The target is an SDR family oxidoreductase from Paenibacillus, and the binder is a nanobody.

Target sequence: MAFERFGRIDVLINGATYGAGYGKLGTVAAMSDEDWFKGVDGAAGTAFRCIREVLPYFEQGGGGSIVNFASMYGSVSPDPRIYGDSGANNPVNYGAGKAAVIQLTKYCAGHLSDKNIRVNCVSPGPFPNPAVQTDGAFLGELSRKTMLGRPGRAEELVGPVLLLASPASSYMTGANIVVDGGWTAW

Starting nanobody: DVQLVESGGGSVQAGGSLRLSCAASGRISSLNLAAWFRQAPGKEREFVVAIITARGSTSYADSVKGRFTISVDNAKDTVYLQMNSLKPEDTAVYYCAAMRINLDNFDVRFYWGLGTQVTVSS

The two are predicted to dock like this:
């Protein structure tokens, strides 16, 4: 997936997540084993498979940089109170999958370092898509949870990704770069 | 997918100027970053300049500040690099790059052009 988007294969970015088990079906009590697996594997399994597939190319090219996308919810629980009475939630499998991405990052950093391959992740906080941006009450809840008092903008992820992808981060491997407006630092 | 095609490279004497163009196959405004990188023979690819397309904010490598200028023409979906006061050490293959971040699933796409050669002779 992600490695095919770079004409020269020395950077892999694993951002995409395949989820399952939304709404009432995403609760601890109601989530099926099938949806649990899809959500956890959709994050960590996808990243793992992409890393495995890129290895021959990075080894042939003399090294590389892998940037995984985790989440603040891989490190802290979603606060269910931010959803009010809407019936929405963050499903139980999401943070589990993203926590697995954080640990996968560390594992691969340690085991691929002798191949001149660095492996790091970014943990975004609230970066609402355009549809969510029309929900003023929810945006208010997200904003209140950050120290910066607002959600992040897509371009604010560019710097962290470029840092990790480039030689400017040559001494960074196994790191989790938090970009969450202070959400997890209280 | 976005394709990036560079043009405008060539040979020039020290002190001269060149303007590189990078044509994007899609809307340049849908990208979060446009940038130029360069790679001299035997060296690692290095950052030259970037622009955050939504806000027009730019960042230049120290080695090119005051001599190089990045710009974006949204109507033509093209990124330019104006290179003035060129030096022999500016000799490199110049690559256009772009990044798009899809917030629905954090799908991050990074695009590279194939590069254009710039040669600055003494």

Everything that follows, structures and outcomes alike, is computed rather than measured: a structure prediction model's confidence in the interface stands in for the effect of each sequence change.

### Trial 1: Leu103→Phe

Our first candidate carries one substitution, Leu103→Phe, in the third CDR loop of the nanobody. It is strongly inferior to the starting design by the score, so the starting design remains the reference. In that reference, Leu103 rests against the target's Phe127, Asn129 and Ala154. With Phe in its place, the model no longer settles on a trustworthy arrangement of the two proteins, so there are no new contacts to interpret. One plausible reading is that the bulkier aromatic ring doesn't suit a site that accommodates leucine.

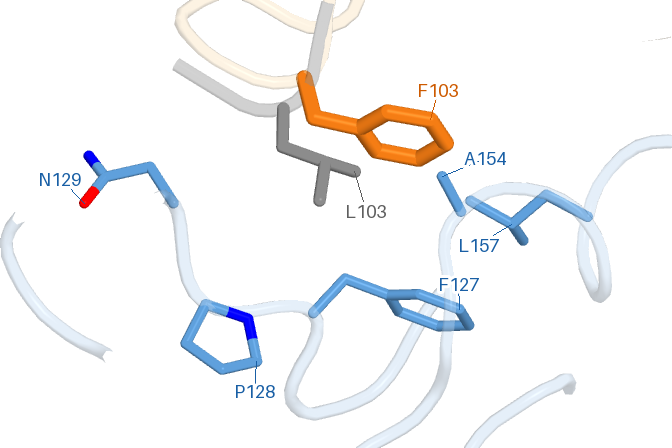
Leu103→Phe, with the old side chain in gray, the new one in orange and the target's Phe127, Asn129 and Ala154 among the residues in blue. These views use one predicted model apiece and draw its polar contacts as dashes; the text counts only contacts that most of the models share.

### Trial 2: Leu103→Tyr

We stay at the same position and try Leu103→Tyr. The calculation heavily disfavors this candidate, and the reference stands. What is given up is the same greasy contact with the target's Phe127 and Ala154, along with the touch on Asn129. Tyrosine brings a ring, as phenylalanine does, plus a polar hydroxyl. Again the predicted complex is too uncertain to show where the new side chain goes. Size may be the problem here too, but the contacts cannot confirm it.

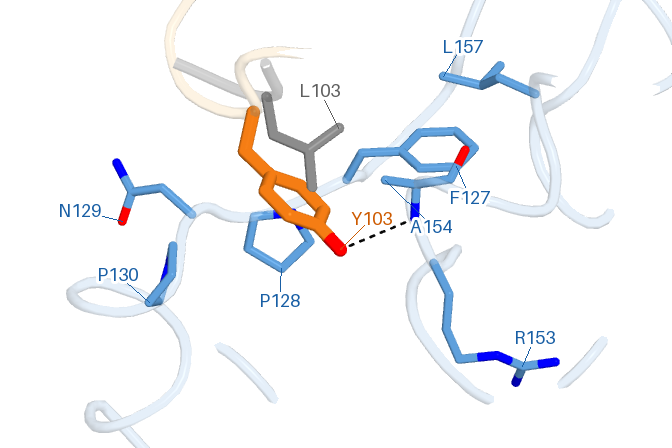
Leu103→Tyr, shown with the target's Phe127, Asn129, Pro130, Arg153 and Ala154.

### Trial 3: Val108→Leu

Now we move along the same loop to Val108, which in the reference nestles against the target's Ile13 and Phe69. The substitution is Val108→Leu, a modest step from one aliphatic side chain to a slightly larger one. Computed binding goes down sharply, and the reference is unchanged. No reliable pose comes back for this candidate. Since greasiness is preserved and size is not, the likeliest inference is that there is little spare room beside Ile13 and Phe69.

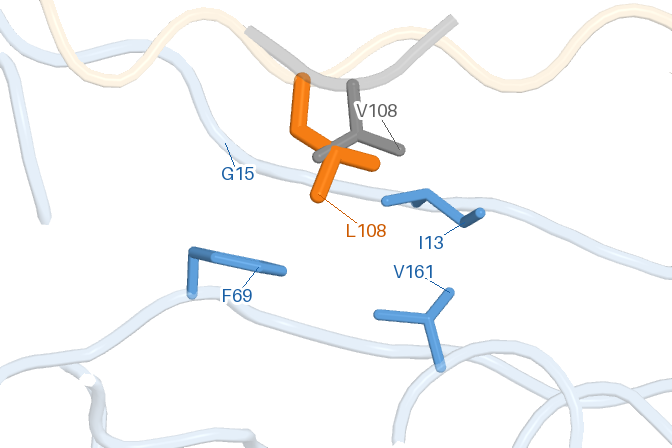
Val108→Leu, shown with the target's Ile13, Gly15, Phe69 and Val161.

### Trial 4: Met99→Ile

Met99 sits near the start of the third CDR loop, and the candidate makes it Met99→Ile. It is superior by the score, a plain gain, and becomes the new reference. The old methionine lies against the target's Val158, Val161 and Leu162, and the new isoleucine touches exactly the same three residues. Around it, the nanobody's Phe37 and Phe47 now reach Leu162, and Phe110 reaches Ala165, while Asp104 loses its hydrogen bond to Asn129. A compact, branched side chain probably matches this aliphatic patch well, though the shifts nearby may contribute too.

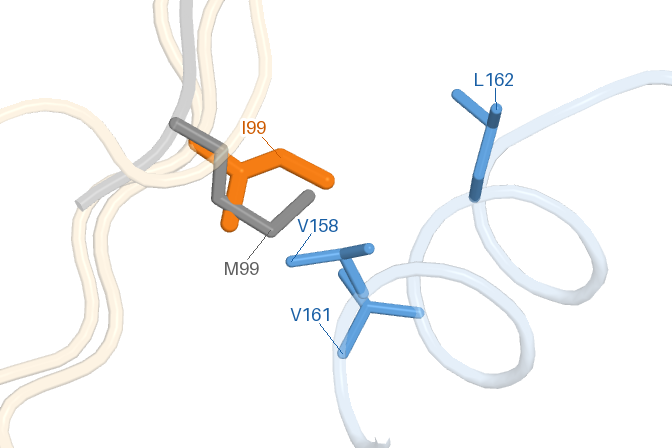
Met99→Ile, shown with the target's Val158, Val161 and Leu162.

### Trial 5: Tyr111→Arg

Tyr111 is at the far end of the same loop, and in the reference it makes no lasting contact with the target. The substitution is Tyr111→Arg. The calculation favors this candidate clearly, and it is carried forward as the reference. The new arginine lies against the target's Glu4 and forms a salt bridge with it. There are costs elsewhere: Phe47 and Phe110 each lose their contact with Leu162, and Arg55 comes away from Arg153. The simplest inference is that a positive charge facing a negative one more than makes up for those losses.

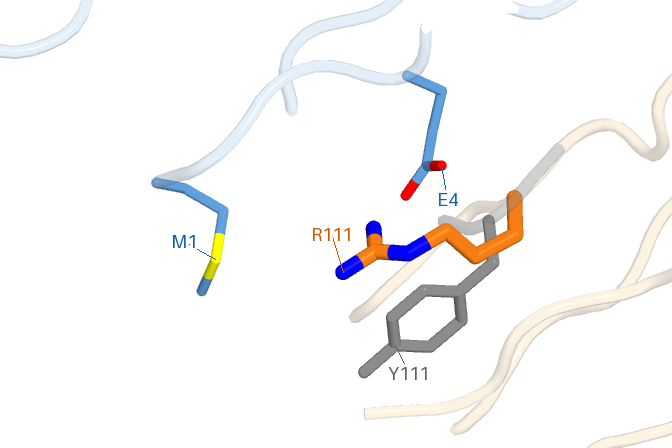
Tyr111→Arg, shown with the target's Met1 and Glu4.

### Trial 6: Val108→Arg

Back to Val108, still set against the target's Ile13 and Phe69. This time the substitution is Val108→Arg, which puts a long, charged side chain where a small, greasy one was. Computed binding falls a long way, and the reference holds. The model offers no dependable pose, so we cannot say where the arginine would go. Both the charge and the length are poor matches for a contact made with an isoleucine and a phenylalanine, and either could be behind the drop.

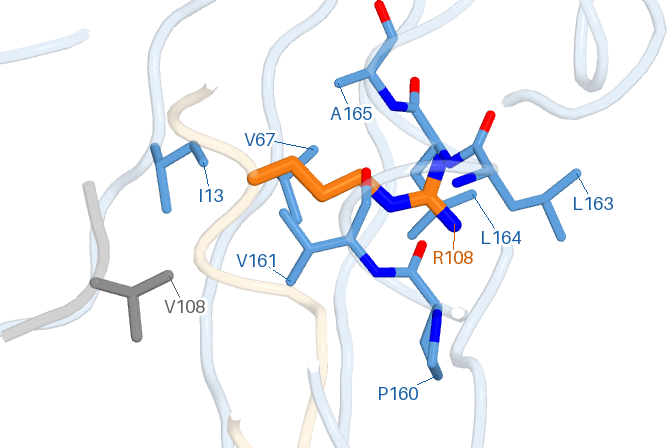
Val108→Arg, with the variant laid onto the earlier design's pose, beside target residues including Ile13, Val67, Val161 and Ala165.

### Trial 7: Ile99→Ser

We return to position 99, where isoleucine now covers the target's Val158, Val161 and Leu162. The candidate replaces it with a small, polar residue: Ile99→Ser. By the score it is far inferior, and the isoleucine stays in the reference. The predicted complex loses its definition, which leaves no contacts to compare. Serine has much less greasy surface to offer three aliphatic neighbors, and that is a reasonable inference for the fall.

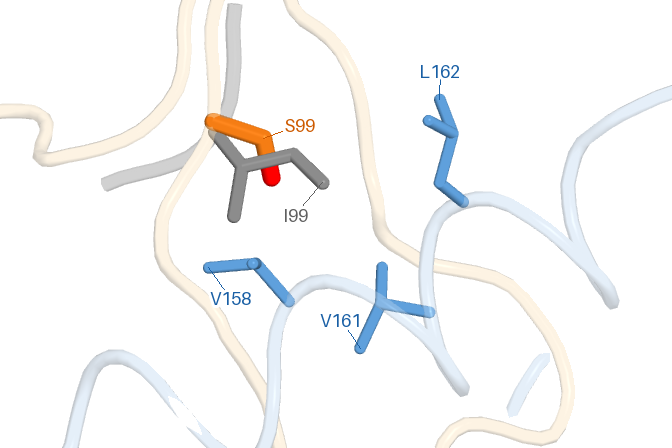
Ile99→Ser, with the variant laid onto the earlier design's pose, beside the target's Val158, Val161 and Leu162.

### Trial 8: Leu103→Glu

Leu103 comes up again, now as Leu103→Glu. The calculation disfavors this candidate by a wide margin, and the reference is kept. This time we can see the contacts. Leucine touches the target's Phe127, Asn129 and Ala154; glutamate keeps only Ala154. Two contacts appear elsewhere, from the nanobody's Asp107 to Ala16 and from Trp112 to Val11, but they do not rescue the prediction. A negative charge is probably a poor replacement for a greasy side chain next to Phe127 and Ala154.

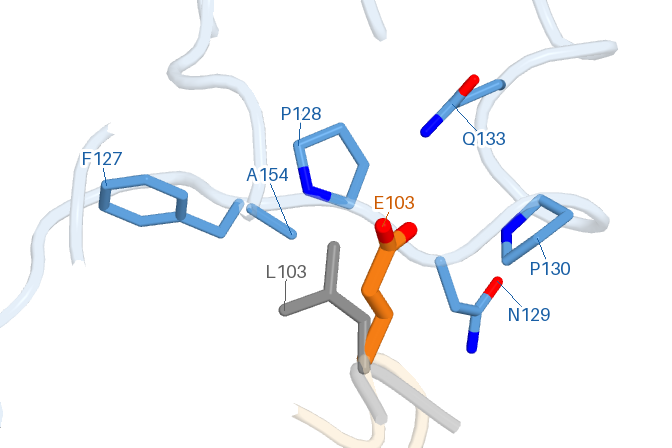
Leu103→Glu, shown with the target's Phe127, Asn129, Pro130, Gln133 and Ala154.

### Trial 9: Ile101→Met

Ile101, in the middle stretch of the third CDR loop, leans on the target's Ala154 and Leu157. The substitution is Ile101→Met, greasy for greasy but longer and more flexible. Computed binding drops steeply, and the reference does not change. Methionine keeps Leu157, gives up Ala154 and picks up Val158. The neighbors rearrange: Leu103 gains Leu157, Phe106 trades Leu157 for Gly15, Phe110 gains Leu162, and Glu44 lets go of Pro167. A count of contacts would not predict so large a fall. The shape of the side chain may matter more here than its greasiness.

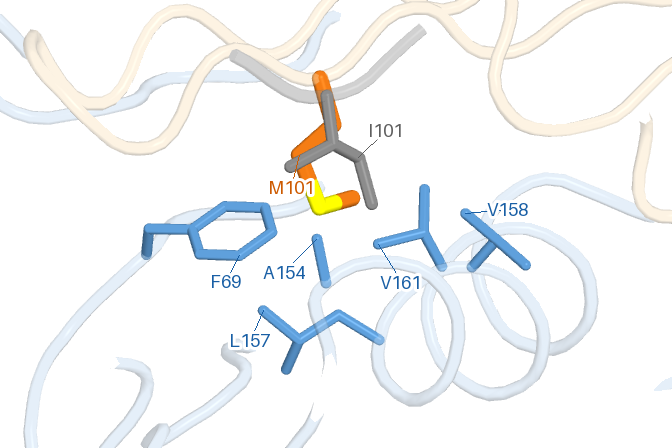
Ile101→Met, shown with the target's Phe69, Ala154, Leu157, Val158 and Val161.

### Trial 10: Phe110→Leu

Phe110 lies late in the loop, against the target's Val11, Ile13 and Ala165. The candidate has Phe110→Leu, and it is much inferior by the score; the reference carries on. Leucine still meets Val11 and Ile13 but no longer reaches Ala165. Farther off, Phe37 loses Ser166 and Trp112 loses its hydrogen bond to Asp10, while Asp104 regains one to Asn129. The smaller side chain likely fills this greasy site less completely than the aromatic ring does.

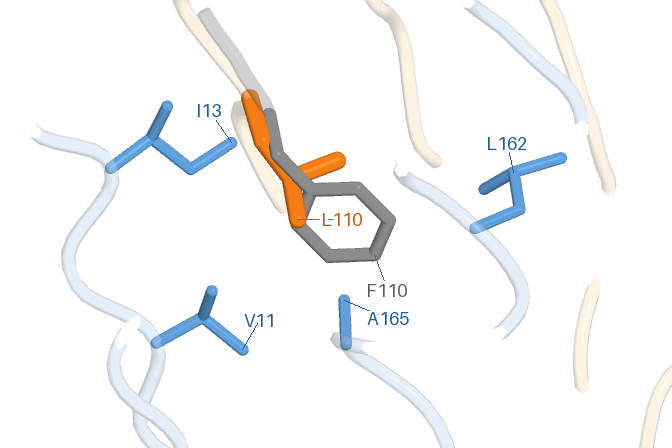
Phe110→Leu, shown with the target's Val11, Ile13, Leu162 and Ala165.

### Trial 11: Asp104→Val

Asp104 is at the edge of the interface, with only a marginal touch on the target's Asn129 and Pro130. The substitution is Asp104→Val, trading a charge for a greasy side chain. The score is essentially level, so the candidate is not adopted and aspartate remains in the reference. Valine makes the same faint contact with the same two residues. With so little contact either way, it is perhaps unsurprising that the swap hardly registers.

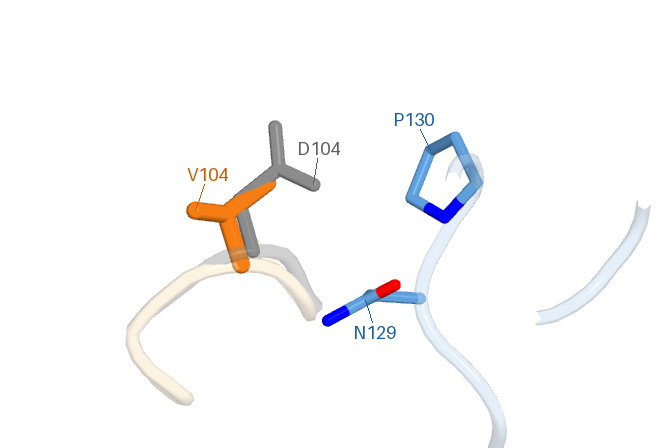
Asp104→Val, shown with the target's Asn129 and Pro130.

### Trial 12: Ile99→Leu

Position 99 gets another test: Ile99→Leu, the same atoms branched differently. The calculation strongly disfavors it, and isoleucine keeps its place. Leucine holds on to the target's Val158 and Val161 but loses Leu162. Ile101 also loses Ala154, and the salt bridge from Arg111 to Glu4 disappears. Because side chains are equally greasy to a first approximation, shape is the likelier issue, though the losses farther away may add to the fall.

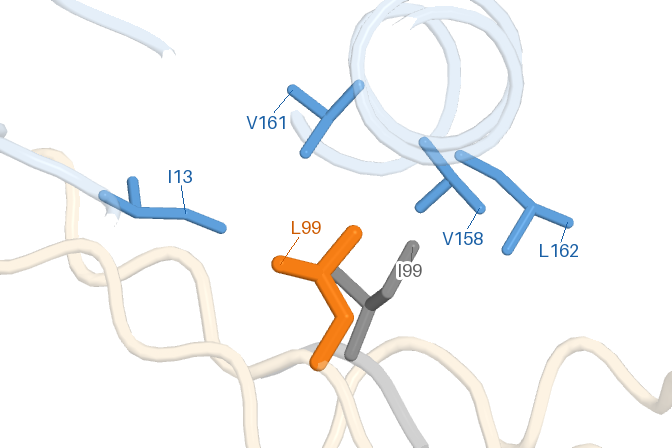
Ile99→Leu, shown with the target's Ile13, Val158, Val161 and Leu162.

### Trial 13: Leu103→Phe

This substitution, Leu103→Phe, is familiar, but the reference around it now carries Ile99 and Arg111. Computed binding again goes down by a large amount, and Leu103 stays. Here the pose can be read. Phenylalanine keeps the target's Phe127 and Ala154, adds Leu157 and gives up Asn129. Meanwhile Ile101 loses Ala154 and Phe106 loses Leu157. The larger ring may be crowding its neighbors out of their own contacts.

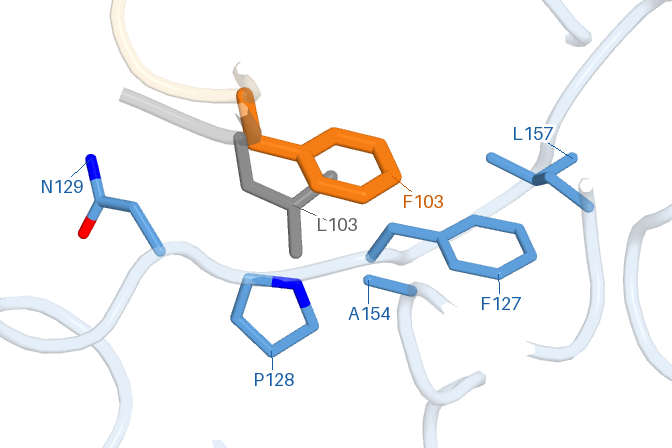
Leu103→Phe in the updated reference, shown with the target's Phe127, Asn129, Ala154 and Leu157.

### Trial 14: Phe106→Trp

Phe106, near the tip of the loop, lies against the target's Phe69, Pro124 and Leu157. The candidate carries Phe106→Trp. It is superior by the score, a plain improvement, and becomes the reference. Tryptophan keeps all three contacts and adds Phe127. The residue's backbone also forms a hydrogen bond with the backbone of Ala16, and Arg55 again rests on Arg153. A larger aromatic surface probably suits this greasy site, though the gain cannot be divided among these changes.

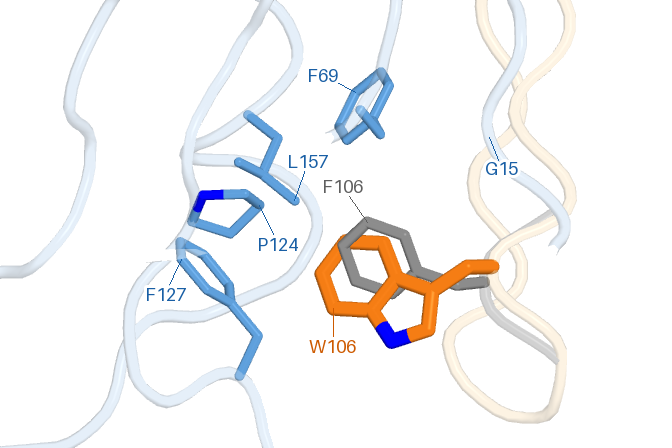
Phe106→Trp, shown with the target's Gly15, Phe69, Pro124, Phe127 and Leu157.

### Trial 15: Arg55→Asp

Arg55 belongs to the second CDR loop. It forms a salt bridge with the target's Glu155 while also lying against Arg153, a like charge. The substitution is Arg55→Asp, which reverses the sign. The score barely moves, and the reference keeps its arginine. Aspartate makes no lasting contact with the target at all. Perhaps the attraction to Glu155 and the repulsion from Arg153 roughly cancel in the arginine version, so that losing both costs little.

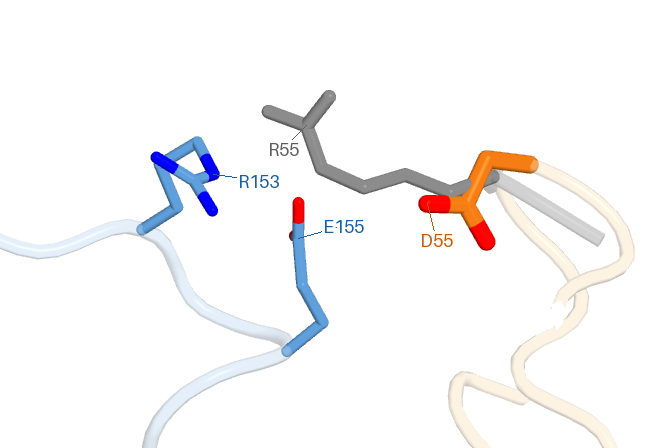
Arg55→Asp, shown with the target's Arg153 and Glu155.

### The design we end with

The best design overall is the reference from the Phe106→Trp trial. It differs from the starting nanobody by Met99→Ile, Phe106→Trp and Tyr111→Arg, and the calculation favors it by a wide margin over the start, with a confident predicted interface.

Final nanobody: DVQLVESGGGSVQAGGSLRLSCAASGRISSLNLAAWFRQAPGKEREFVVAIITARGSTSYADSVKGRFTISVDNAKDTVYLQMNSLKPEDTAVYYCAAIRINLDNWDVRFRWGLGTQVTVSS

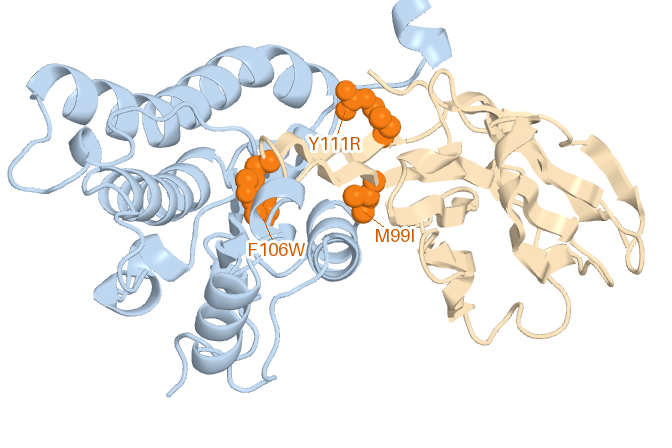
The whole final complex, with the target in pale blue, the nanobody in pale orange and the three changed side chains as orange spheres.

### What this target wants from a binder

The predictions favor a third CDR loop that presents a closely fitted, mostly greasy surface. At position 99, they favor isoleucine against Val158, Val161 and Leu162; methionine is workable, while leucine and serine fall far behind. Position 101 favors isoleucine over methionine beside Ala154 and Leu157. Position 103 favors leucine near Phe127, Asn129 and Ala154, with phenylalanine, tyrosine and glutamate all heavily disfavored. Position 108 favors small valine against Ile13 and Phe69, not leucine or arginine.

Aromatic rings have their own places: tryptophan ahead of phenylalanine at 106, and phenylalanine ahead of leucine at 110. Charge appears to help at the rim, where Arg111 can pair with Glu4. Positions 55 and 104 tolerate the one change tried at each, so they look like places for freedom rather than for gains.

What to avoid, on these predictions, is polarity or charge in the greasy center, and also the assumption that one greasy side chain can stand in for another. Several of the steepest computed falls come from swaps that look conservative on paper. Why they fall so far is only partly visible in the contacts, and whether any of these designs truly binds remains to be tested.